# Side-chain replacements in an antibody Fv against an AhpC/TSA family protein

The target was an AhpC/TSA family protein from Chitinophaga ginsengisoli: MLISCNSTATNTNEIPDFNILLTDSSNFKTSSIPQGNPVAFVFFHPECDECQNETRDIINNIDKLKKINFYFISVASFKDIKSFKEQFGLTKYSNIVVGKDNMFSFPKFFEDANKIPFIAIFNRERKLKLILKGGFNADEVLEELKK

The starting Fv, with heavy (HC) and light (LC) chains each numbered sequentially, was: VH: EVQLQESGPSLVKPSQTLSLTCSVTGDLITLGGWSWIRKFPGNKLEYMGYINFSGSTSYHPSLKSRISITRDTSKNQYYLQLNSVTTEDTATYYCARRPYIYWGQGTSVTVSS VL: DIVLTQSPATLSVTPGDSVSLSCRASQSVSFFLHWYQQKSHESPRLLIKYASTLASGIPSRFSGSGSGTDFTLSINSVETEDFGMYFCQQILQELYTFGGGTKLEIK

The predicted pose of the binder on its target:
């Protein structure tokens, strides 16, 4: 008998199933994330200093990170999320999606997500590989993803 | 070393406009969110509104018809205007950076005839 | 929209006592809640950010817990400098409302 409870994504080893409300007000379910590439969820607040610094680090290294699909998600207002997206020019990068965790789902899957910024990275097999609580380093992330 | 300092009148007459200035040093106002908060007699705090790093504003619904928050990025200052004040607007007014690590010293404003 | 109710309104203690202050939200704020201390004639000081993270420079006798609607600020072995007002603030909705405060005073 097959177990049909894969949507019990309270298991942090696999990409959790939840909704992201995109800045154009459309819904994006994480079950729709394309397979074959690593996935990074960046849980942030637009006005958080460390979150802004971490975003700069990601952007400064974006050429090395083109194979990682980044999902920047926040519970902040759409106004502040849109301002953040514009401030950092995130629209320029096809591998970056920005939206709102409108159902407050992300903290239910990650006990330490209250320490912002928080990044969860899943490998090509959609298994949890890294959790970062600040201190993003592109070369270290890439090395860990090779293992 | 981010510092915020409020300035403006300490006494305003009813029906007039309260105008306050927050001078910011140690950081650029284009890099953060900047709010006005007031403390009433009796130690109750009210979040009045904010201007974000791109210049967009949001205001408390009860104040929305009377409040304006603006900025001057060349002076690194942002401003509160509160129209048609009454004695119920008597409070200590604070400027504060979001998410609220840095607060100004506060300025007492009395609304009285 | 989000109302924060703090209890008790006043708490009288002797230095050395351990205390807990409550903040309850009218709807879930997840972990998006801050705690502040405000002494007479001073600006508020951030103690706890995001429900449980100790702010920089704050003594370890302060701690925060809770999520959703029920939050607690704990002070282990109150010191004389700890007397004053304590406020919770929700930072989920863009207009960051405050609780009514708890006054911590010497017995």
């Amino acid at each position: 008998m097959l177990i049909s409870c894969n949507s019990t994504a309270t298991n942090t080893n696999e990409i959790p199933d939840f909704n992201i409300l995109l800045t154009d007000s459309s819904n994006f379910k994480t079950s729709s994330i394309p397979q074959g590439n690593p996935v990074a969820f960046v849980f942030f607040h637009p006005e958080c200093d460390e979150c802004q610094n971490e975003t700069r680090d990601i952007i400064n290294n974006i050429d090395k990170l083109k194979k990682i699909n980044f999902y920047f998600i926040s519970v902040a207002s759409f106004k502040d999320i849109k301002s953040f997206k514009e401030q950092f020019g995130l629209t320029k990068y096809s591998n970056i999606v920005v939206g709102k965790d409108n159902m407050f789902s992300f903290p239910k899957f990650f006990e330490d997500a209250n320490k912002i910024p928080f990044i969860a990275i899943f490998n090509r097999e959609r298994k949890l590989k890294l959790i970062l609580k600040g201190g993003f380093n592109a070369d270290e992330v890439l090395e860990e993803l090779k293992k | 070393e981010v510092q915020l300092q409020e300035s403006g009148p300490s006494l305003v007459k009813p029906s007039q406009t309260l105008s306050l200035t927050c001078s910011v040093t140690g950081d650029l106002i284009t890099l953060g969110g900047w709010s006005w908060i007031r403390k009433f007699p009796g130690n109750k705090l009210e979040y009045m509104g904010y201007i974000n790093f791109s210049g967009s504003t949001s205001y408390h619904p009860s104040l929305k018809s009377r409040i304006s928050i603006t900025r001057d990025t060349s002076k690194n200052q942002y401003y509160l205007q509160l129209n048609s004040v009454t004695t119920e607007d008597t409070a200590t007014y604070y400027c504060a950076r979001r998410p609220y690590i840095y607060w100004g010293q506060g300025t007492s404003v009395t609304v009285s005839s | 929209d989000i109302v924060l109710t703090q209890s008790p309104a006043t708490l009288s203690v002797t230095p050395g006592d351990s205390v807990s202050l409550s903040c309850r939200a009218s709807q879930s704020v997840s972990f998006f809640l801050h705690w502040y201390q405000q002494k007479s004639h001073e600006s508020p000081r951030l103690l706890i950010k995001y429900a449980s993270t100790l702010a920089s420079g704050i003594p370890s006798r302060f701690s925060g817990s809770g999520s959703g609607t029920d939050f607690t600020l704990s002070i282990n072995s109150v010191e004389t400098e700890d007397f004053g007002m304590y406020f919770c603030q929700q930072i989920l909705q863009e207009l960051y409302t405050f609780g009514g405060g708890t006054k911590l005073e010497i017995k």

All structures and binding outcomes here were computed, and none has been measured.

## Step 1. HC Pro99Lys

HC Pro99, in CDR-H3, only grazed target Glu47. Relative to the starting design, lysine was predicted to be highly detrimental to binding. The variant could not be placed reliably on the target, so its contacts offered no explanation. A positive charge might have suited this acidic patch, but the long side chain may not have fitted.

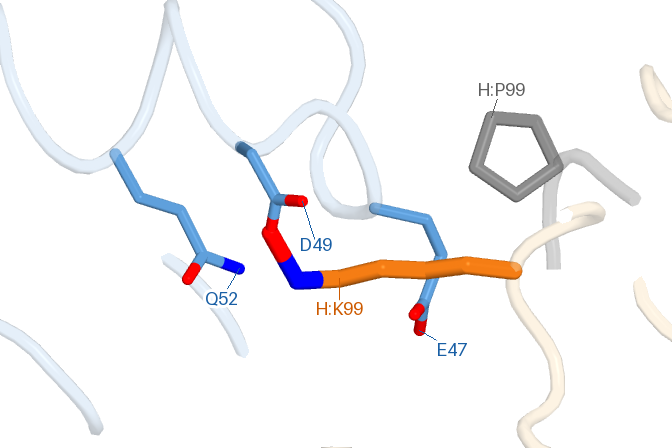
HC Pro99Lys, with the old side chain in gray, the new one in orange, and target Glu47, Asp49 and Gln52 in blue. These views use one predicted model apiece and draw its polar contacts as dashes; a bond that most other predictions lack is treated as absent in the text.

## Step 2. LC Phe31Tyr

LC Phe31, in CDR-L1, lay against target Phe43, Pro107, Ala113 and Asn114. When tyrosine was modeled, the complex was destabilized. Its geometry became uncertain, but the added hydroxyl may have been costly to bury on this partly nonpolar surface.

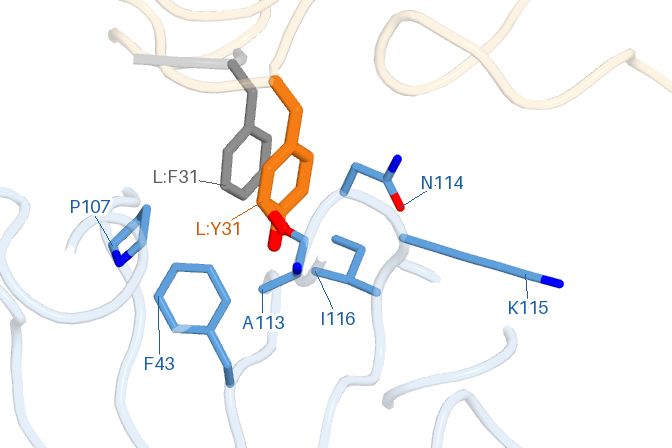
LC Phe31Tyr with target Phe43, Pro107, Ala113 and Asn114.

## Step 3. HC Tyr50Lys/LC Glu94Tyr

HC Tyr50, in CDR-H2, touched and hydrogen-bonded to target Asp80, and LC Glu94, in CDR-L3, did the same with target Ser77. The prediction for the pair was a severe impairment. No dependable binding arrangement emerged, and this step could not apportion the loss between the replacements.

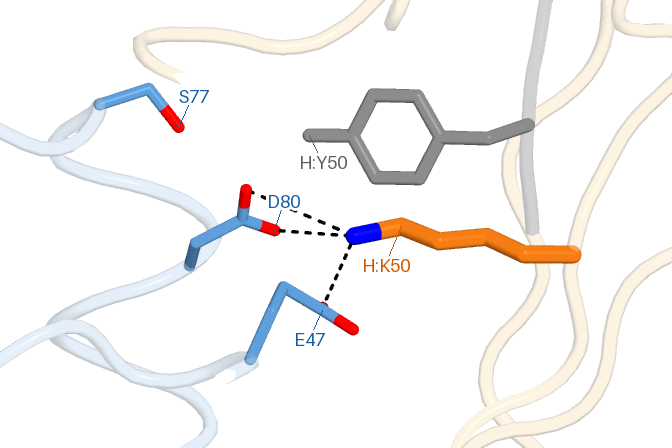
HC Tyr50Lys with target Glu47, Ser77 and Asp80.

## Step 4. HC Tyr50Ile

This replacement removed the ring and hydroxyl with which HC Tyr50 met target Asp80. As a result, predicted affinity fell steeply below that of the starting design. The new contacts could not be established. Both variants lacking this tyrosine had fared badly, suggesting that its shape or hydrogen bond helped seat the antibody.

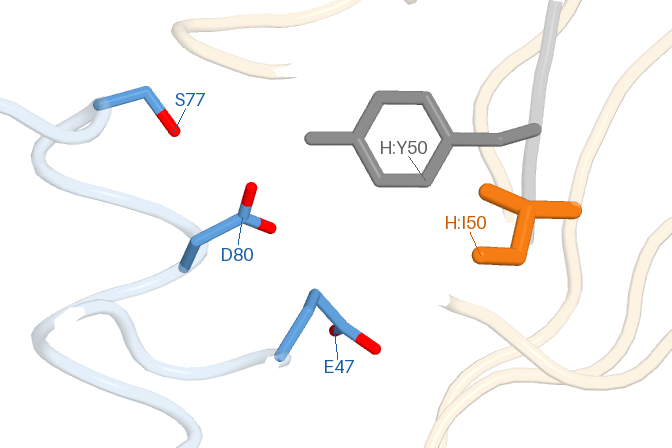
HC Tyr50Ile with target Glu47, Ser77 and Asp80.

## Step 5. HC Phe53Asn

HC Phe53, in CDR-H2, rested on target Pro46, Glu47, Ser83, Phe84 and Gln87. The asparagine variant was predicted to bind about as well, and the starting design was retained. The amide hydrogen-bonded to target Gln87, which may have offset the lost aromatic packing.

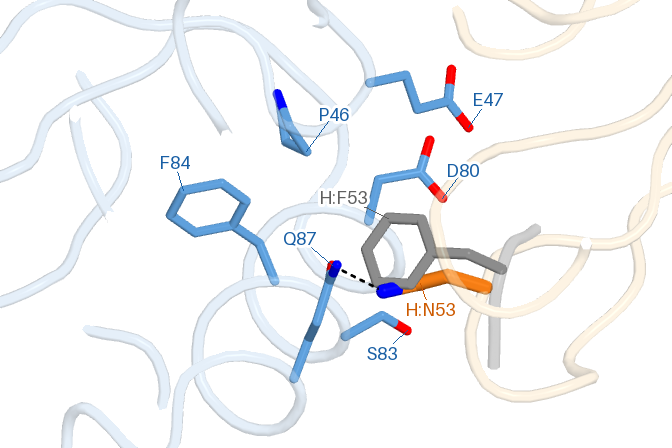
HC Phe53Asn with target Pro46, Glu47, Ser83, Phe84 and Gln87.

## Step 6. HC Arg98Lys

HC Arg98, in CDR-H3, lay along target Glu47 and formed salt bridges with both it and target Asp80. Lysine was computed to be strongly detrimental to binding. The complex had no well-defined arrangement. Charge alone was apparently insufficient, perhaps because arginine's broad guanidinium group can span two carboxylates more readily than lysine's amine.

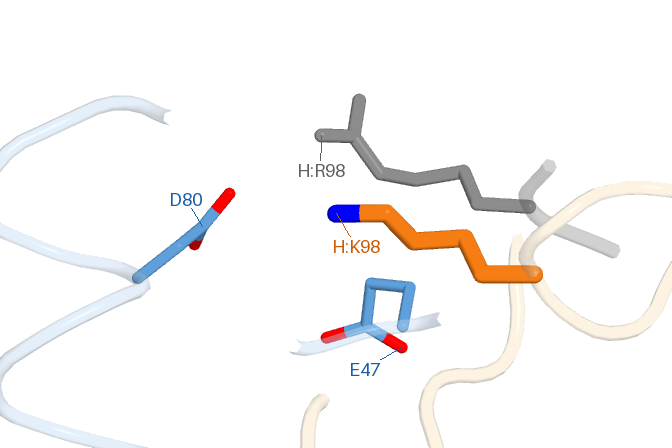
HC Arg98Lys with target Glu47 and Asp80.

## Step 7. LC Thr53Arg/Leu92Ile

LC Thr53, in CDR-L2, scarcely reached target Asn114, while LC Leu92, in CDR-L3, sat against target Val75 and Phe104. When both replacements were modeled, the complex was greatly stabilized, and this became the best design so far.

The arginine lay against target Asn114 and Lys115 and hydrogen-bonded to the Asn114 backbone, while the isoleucine kept leucine's partners. LC Tyr50 gained a backbone hydrogen bond with target Asn114, and LC Glu94 lost its bond to target Ser77. Arginine's longer reach was a plausible contributor, but neither replacement was tested alone.

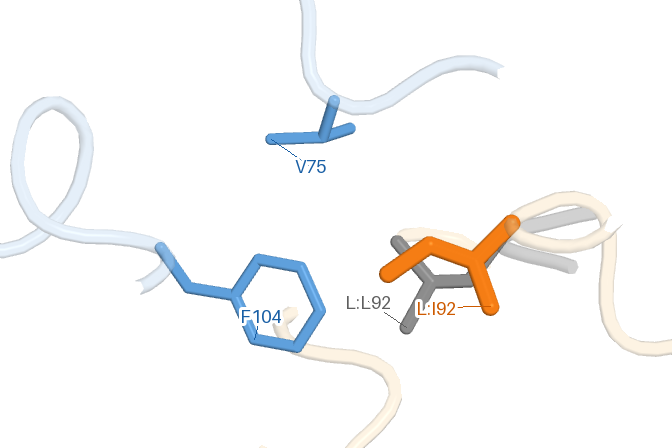
LC Leu92Ile with target Val75 and Phe104.

## Step 8. LC Phe32Leu

LC Phe32, in CDR-L1, contacted target Phe43 and Val75. Leucine gave a predicted improvement and was carried forward. It nestled against target His45, Val75 and Ala76, and HC Phe53 gained contact with target Glu86. Hydrogen bonds from HC Asn52 to target Ser83 and from LC Arg53 to the target Asn114 backbone disappeared, as did the contact of LC Ile92 with target Val75. These scattered changes suggested a resettling of the interface more than a local preference for leucine.

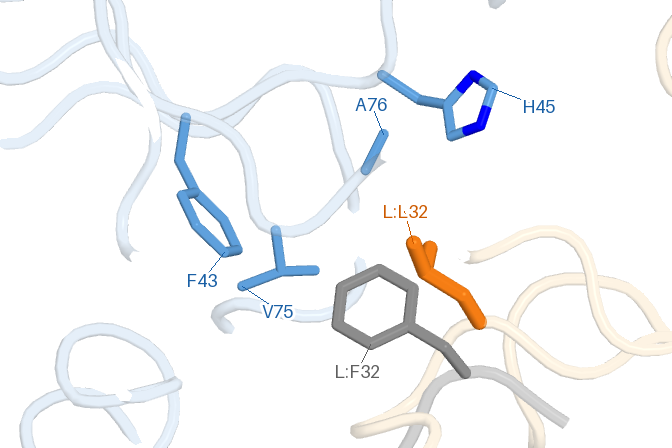
LC Phe32Leu with target Phe43, His45, Val75 and Ala76.

## Step 9. HC Pro99Asn

HC Pro99 by now rested against target Glu47. With asparagine in its place, predicted affinity increased, giving a new best design so far. The amide hydrogen-bonded to target Asp49. Elsewhere, HC Leu31 gained a backbone hydrogen bond to target Gln87, LC Tyr96 traded a hydrogen bond to target Glu47 for packing, and HC Ser58 lost its bond to target Lys79. A short, neutral donor seemed to fit where lysine had not, although lysine had been tried in an earlier design.

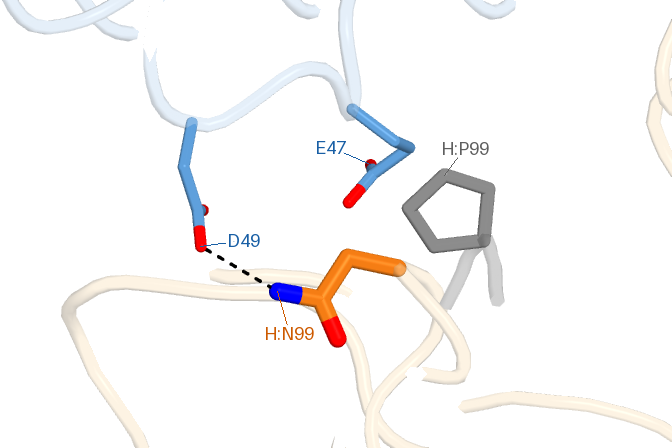
HC Pro99Asn with target Glu47 and Asp49.

## Step 10. HC Gly33Ser/Arg98Ile

HC Gly33, in CDR-H1, brushed target Glu47, while HC Arg98 still bridged target Glu47 and Asp80. The double variant was predicted to bind far worse than the best design so far.

Serine hydrogen-bonded to target Glu47 and isoleucine leaned on it, but the salt bridges were gone. Among other shifts, LC Glu94 came close to the like-charged target Asp80. Uncompensated negative charge probably contributed, consistent with the need for arginine suggested by step 6, though a cost from serine could not be excluded.

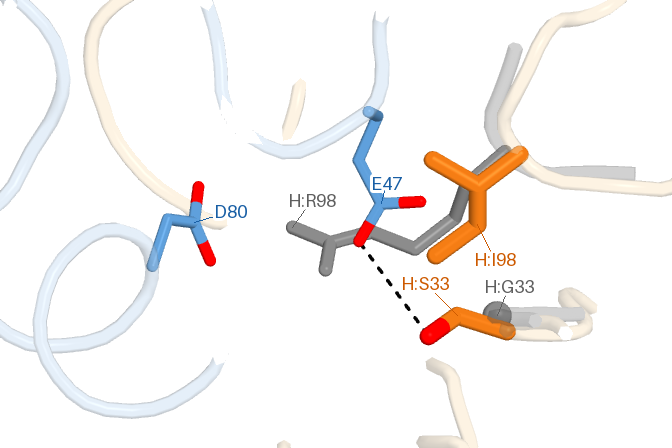
HC Gly33Ser/Arg98Ile with target Glu47 and Asp80.

## Step 11. LC Ser28Tyr

LC Ser28, in CDR-L1, touched target Phe104. Tyrosine was predicted to be roughly neutral for binding and was not kept. It met the same residue and found no new partner, so the extra bulk apparently added little.

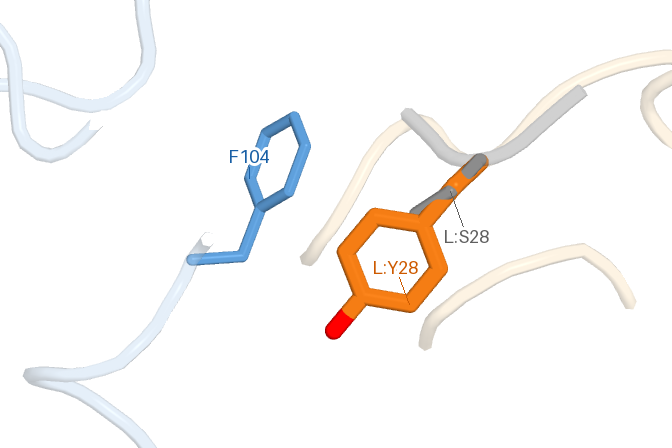
LC Ser28Tyr with target Phe104.

## Step 12. LC Gln93Asp

LC Gln93, in CDR-L3, made only glancing contact with target Ser77 and Asp80. When aspartate was modeled, the complex was essentially unaffected, and glutamine stayed. The aspartate merely skimmed target Ser77, suggesting that neither side chain contributed much.

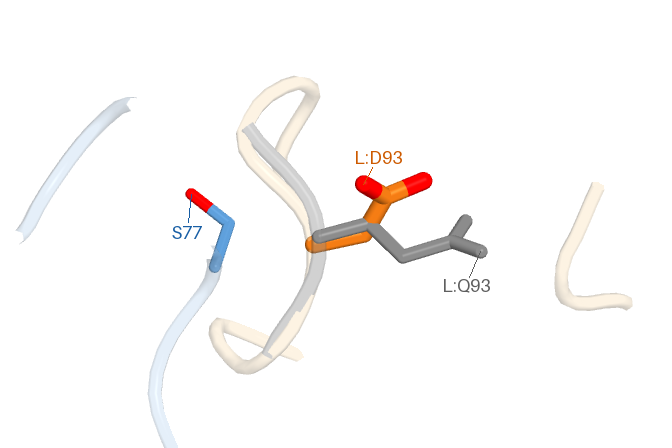
LC Gln93Asp with target Ser77.

## Step 13. HC Thr57Val

HC Thr57, in CDR-H2, lay just within reach of target Lys79. Valine was a wash in the prediction and was not adopted. It made the same marginal contact, so the threonine hydroxyl was probably dispensable.

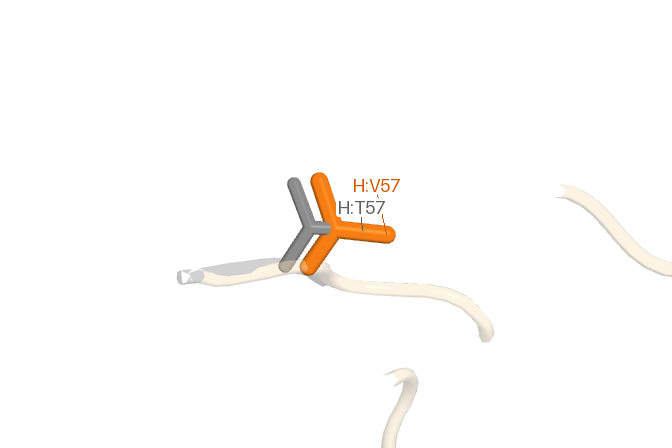
HC Thr57Val, with no target residue near enough to be drawn.

## Step 14. LC Leu32Phe

This replacement restored the original phenylalanine where LC Leu32 contacted target His45, Val75 and Ala76. The variant was predicted to bind much like the best design so far, and leucine remained. The ring took the same partners, and LC Ile92 regained target Val75. Leucine's advantage in step 8 may therefore have depended on its setting, which had since acquired HC Asn99.

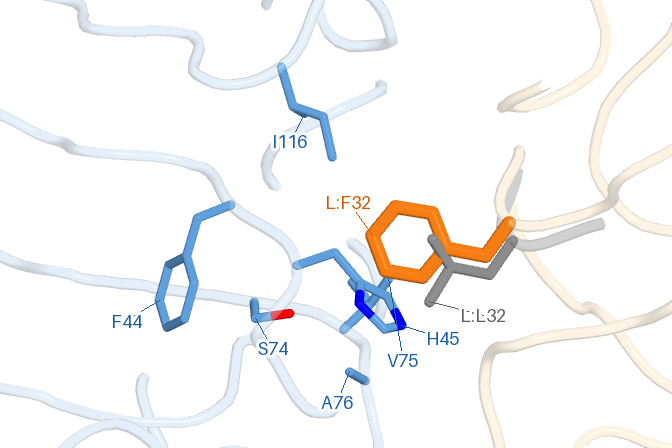
LC Leu32Phe with target His45, Val75 and Ala76.

## The resulting design

The best design overall carried HC Pro99Asn and LC Phe32Leu/Thr53Arg/Leu92Ile: VH: EVQLQESGPSLVKPSQTLSLTCSVTGDLITLGGWSWIRKFPGNKLEYMGYINFSGSTSYHPSLKSRISITRDTSKNQYYLQLNSVTTEDTATYYCARRNYIYWGQGTSVTVSS VL: DIVLTQSPATLSVTPGDSVSLSCRASQSVSFLLHWYQQKSHESPRLLIKYASRLASGIPSRFSGSGSGTDFTLSINSVETEDFGMYFCQQIIQELYTFGGGTKLEIK

It was predicted to bind far better than the starting Fv, with a well-defined interface. In this model, LC Arg53 formed a salt bridge with target Glu50 and a hydrogen bond to the target Ile116 backbone. LC Glu94 paired with target Lys79, and LC Tyr96 hydrogen-bonded to target Asp80.

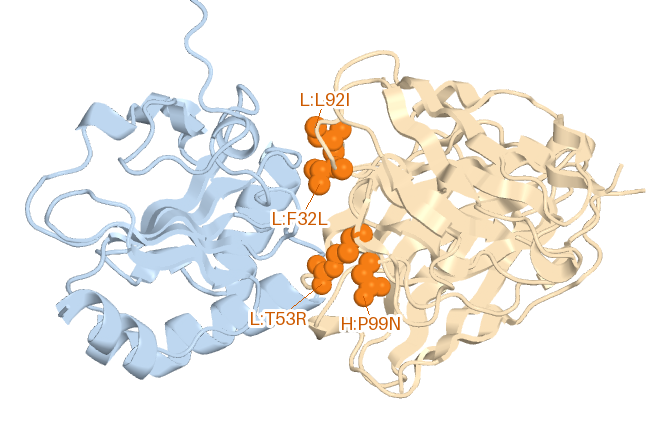
The whole final complex, with the target pale blue, the binder pale orange and the replaced side chains as orange spheres.

## What the target wanted from a binder

At the target's acidic Glu47, Asp49 and Asp80, the predictions favored arginine at HC position 98 and a compact hydrogen-bond donor at HC 99, beside the salt bridge from HC Arg97. They also favored keeping HC Tyr50, although it was not among the final contacts.

Across the target's more nonpolar Phe43, Val75, Phe104 and Pro107, they favored phenylalanine at LC 31 and accepted leucine or phenylalanine at LC 32. The largest gain came from isoleucine at LC 92 together with arginine at LC 53.

The replacements tried at HC 53 and 57 and LC 28 and 93 made little difference. The predictions argued against lysine at HC 99, a hydroxyl on LC Phe31, and giving up HC Tyr50 or HC Arg98, even when the arginine's charge was preserved.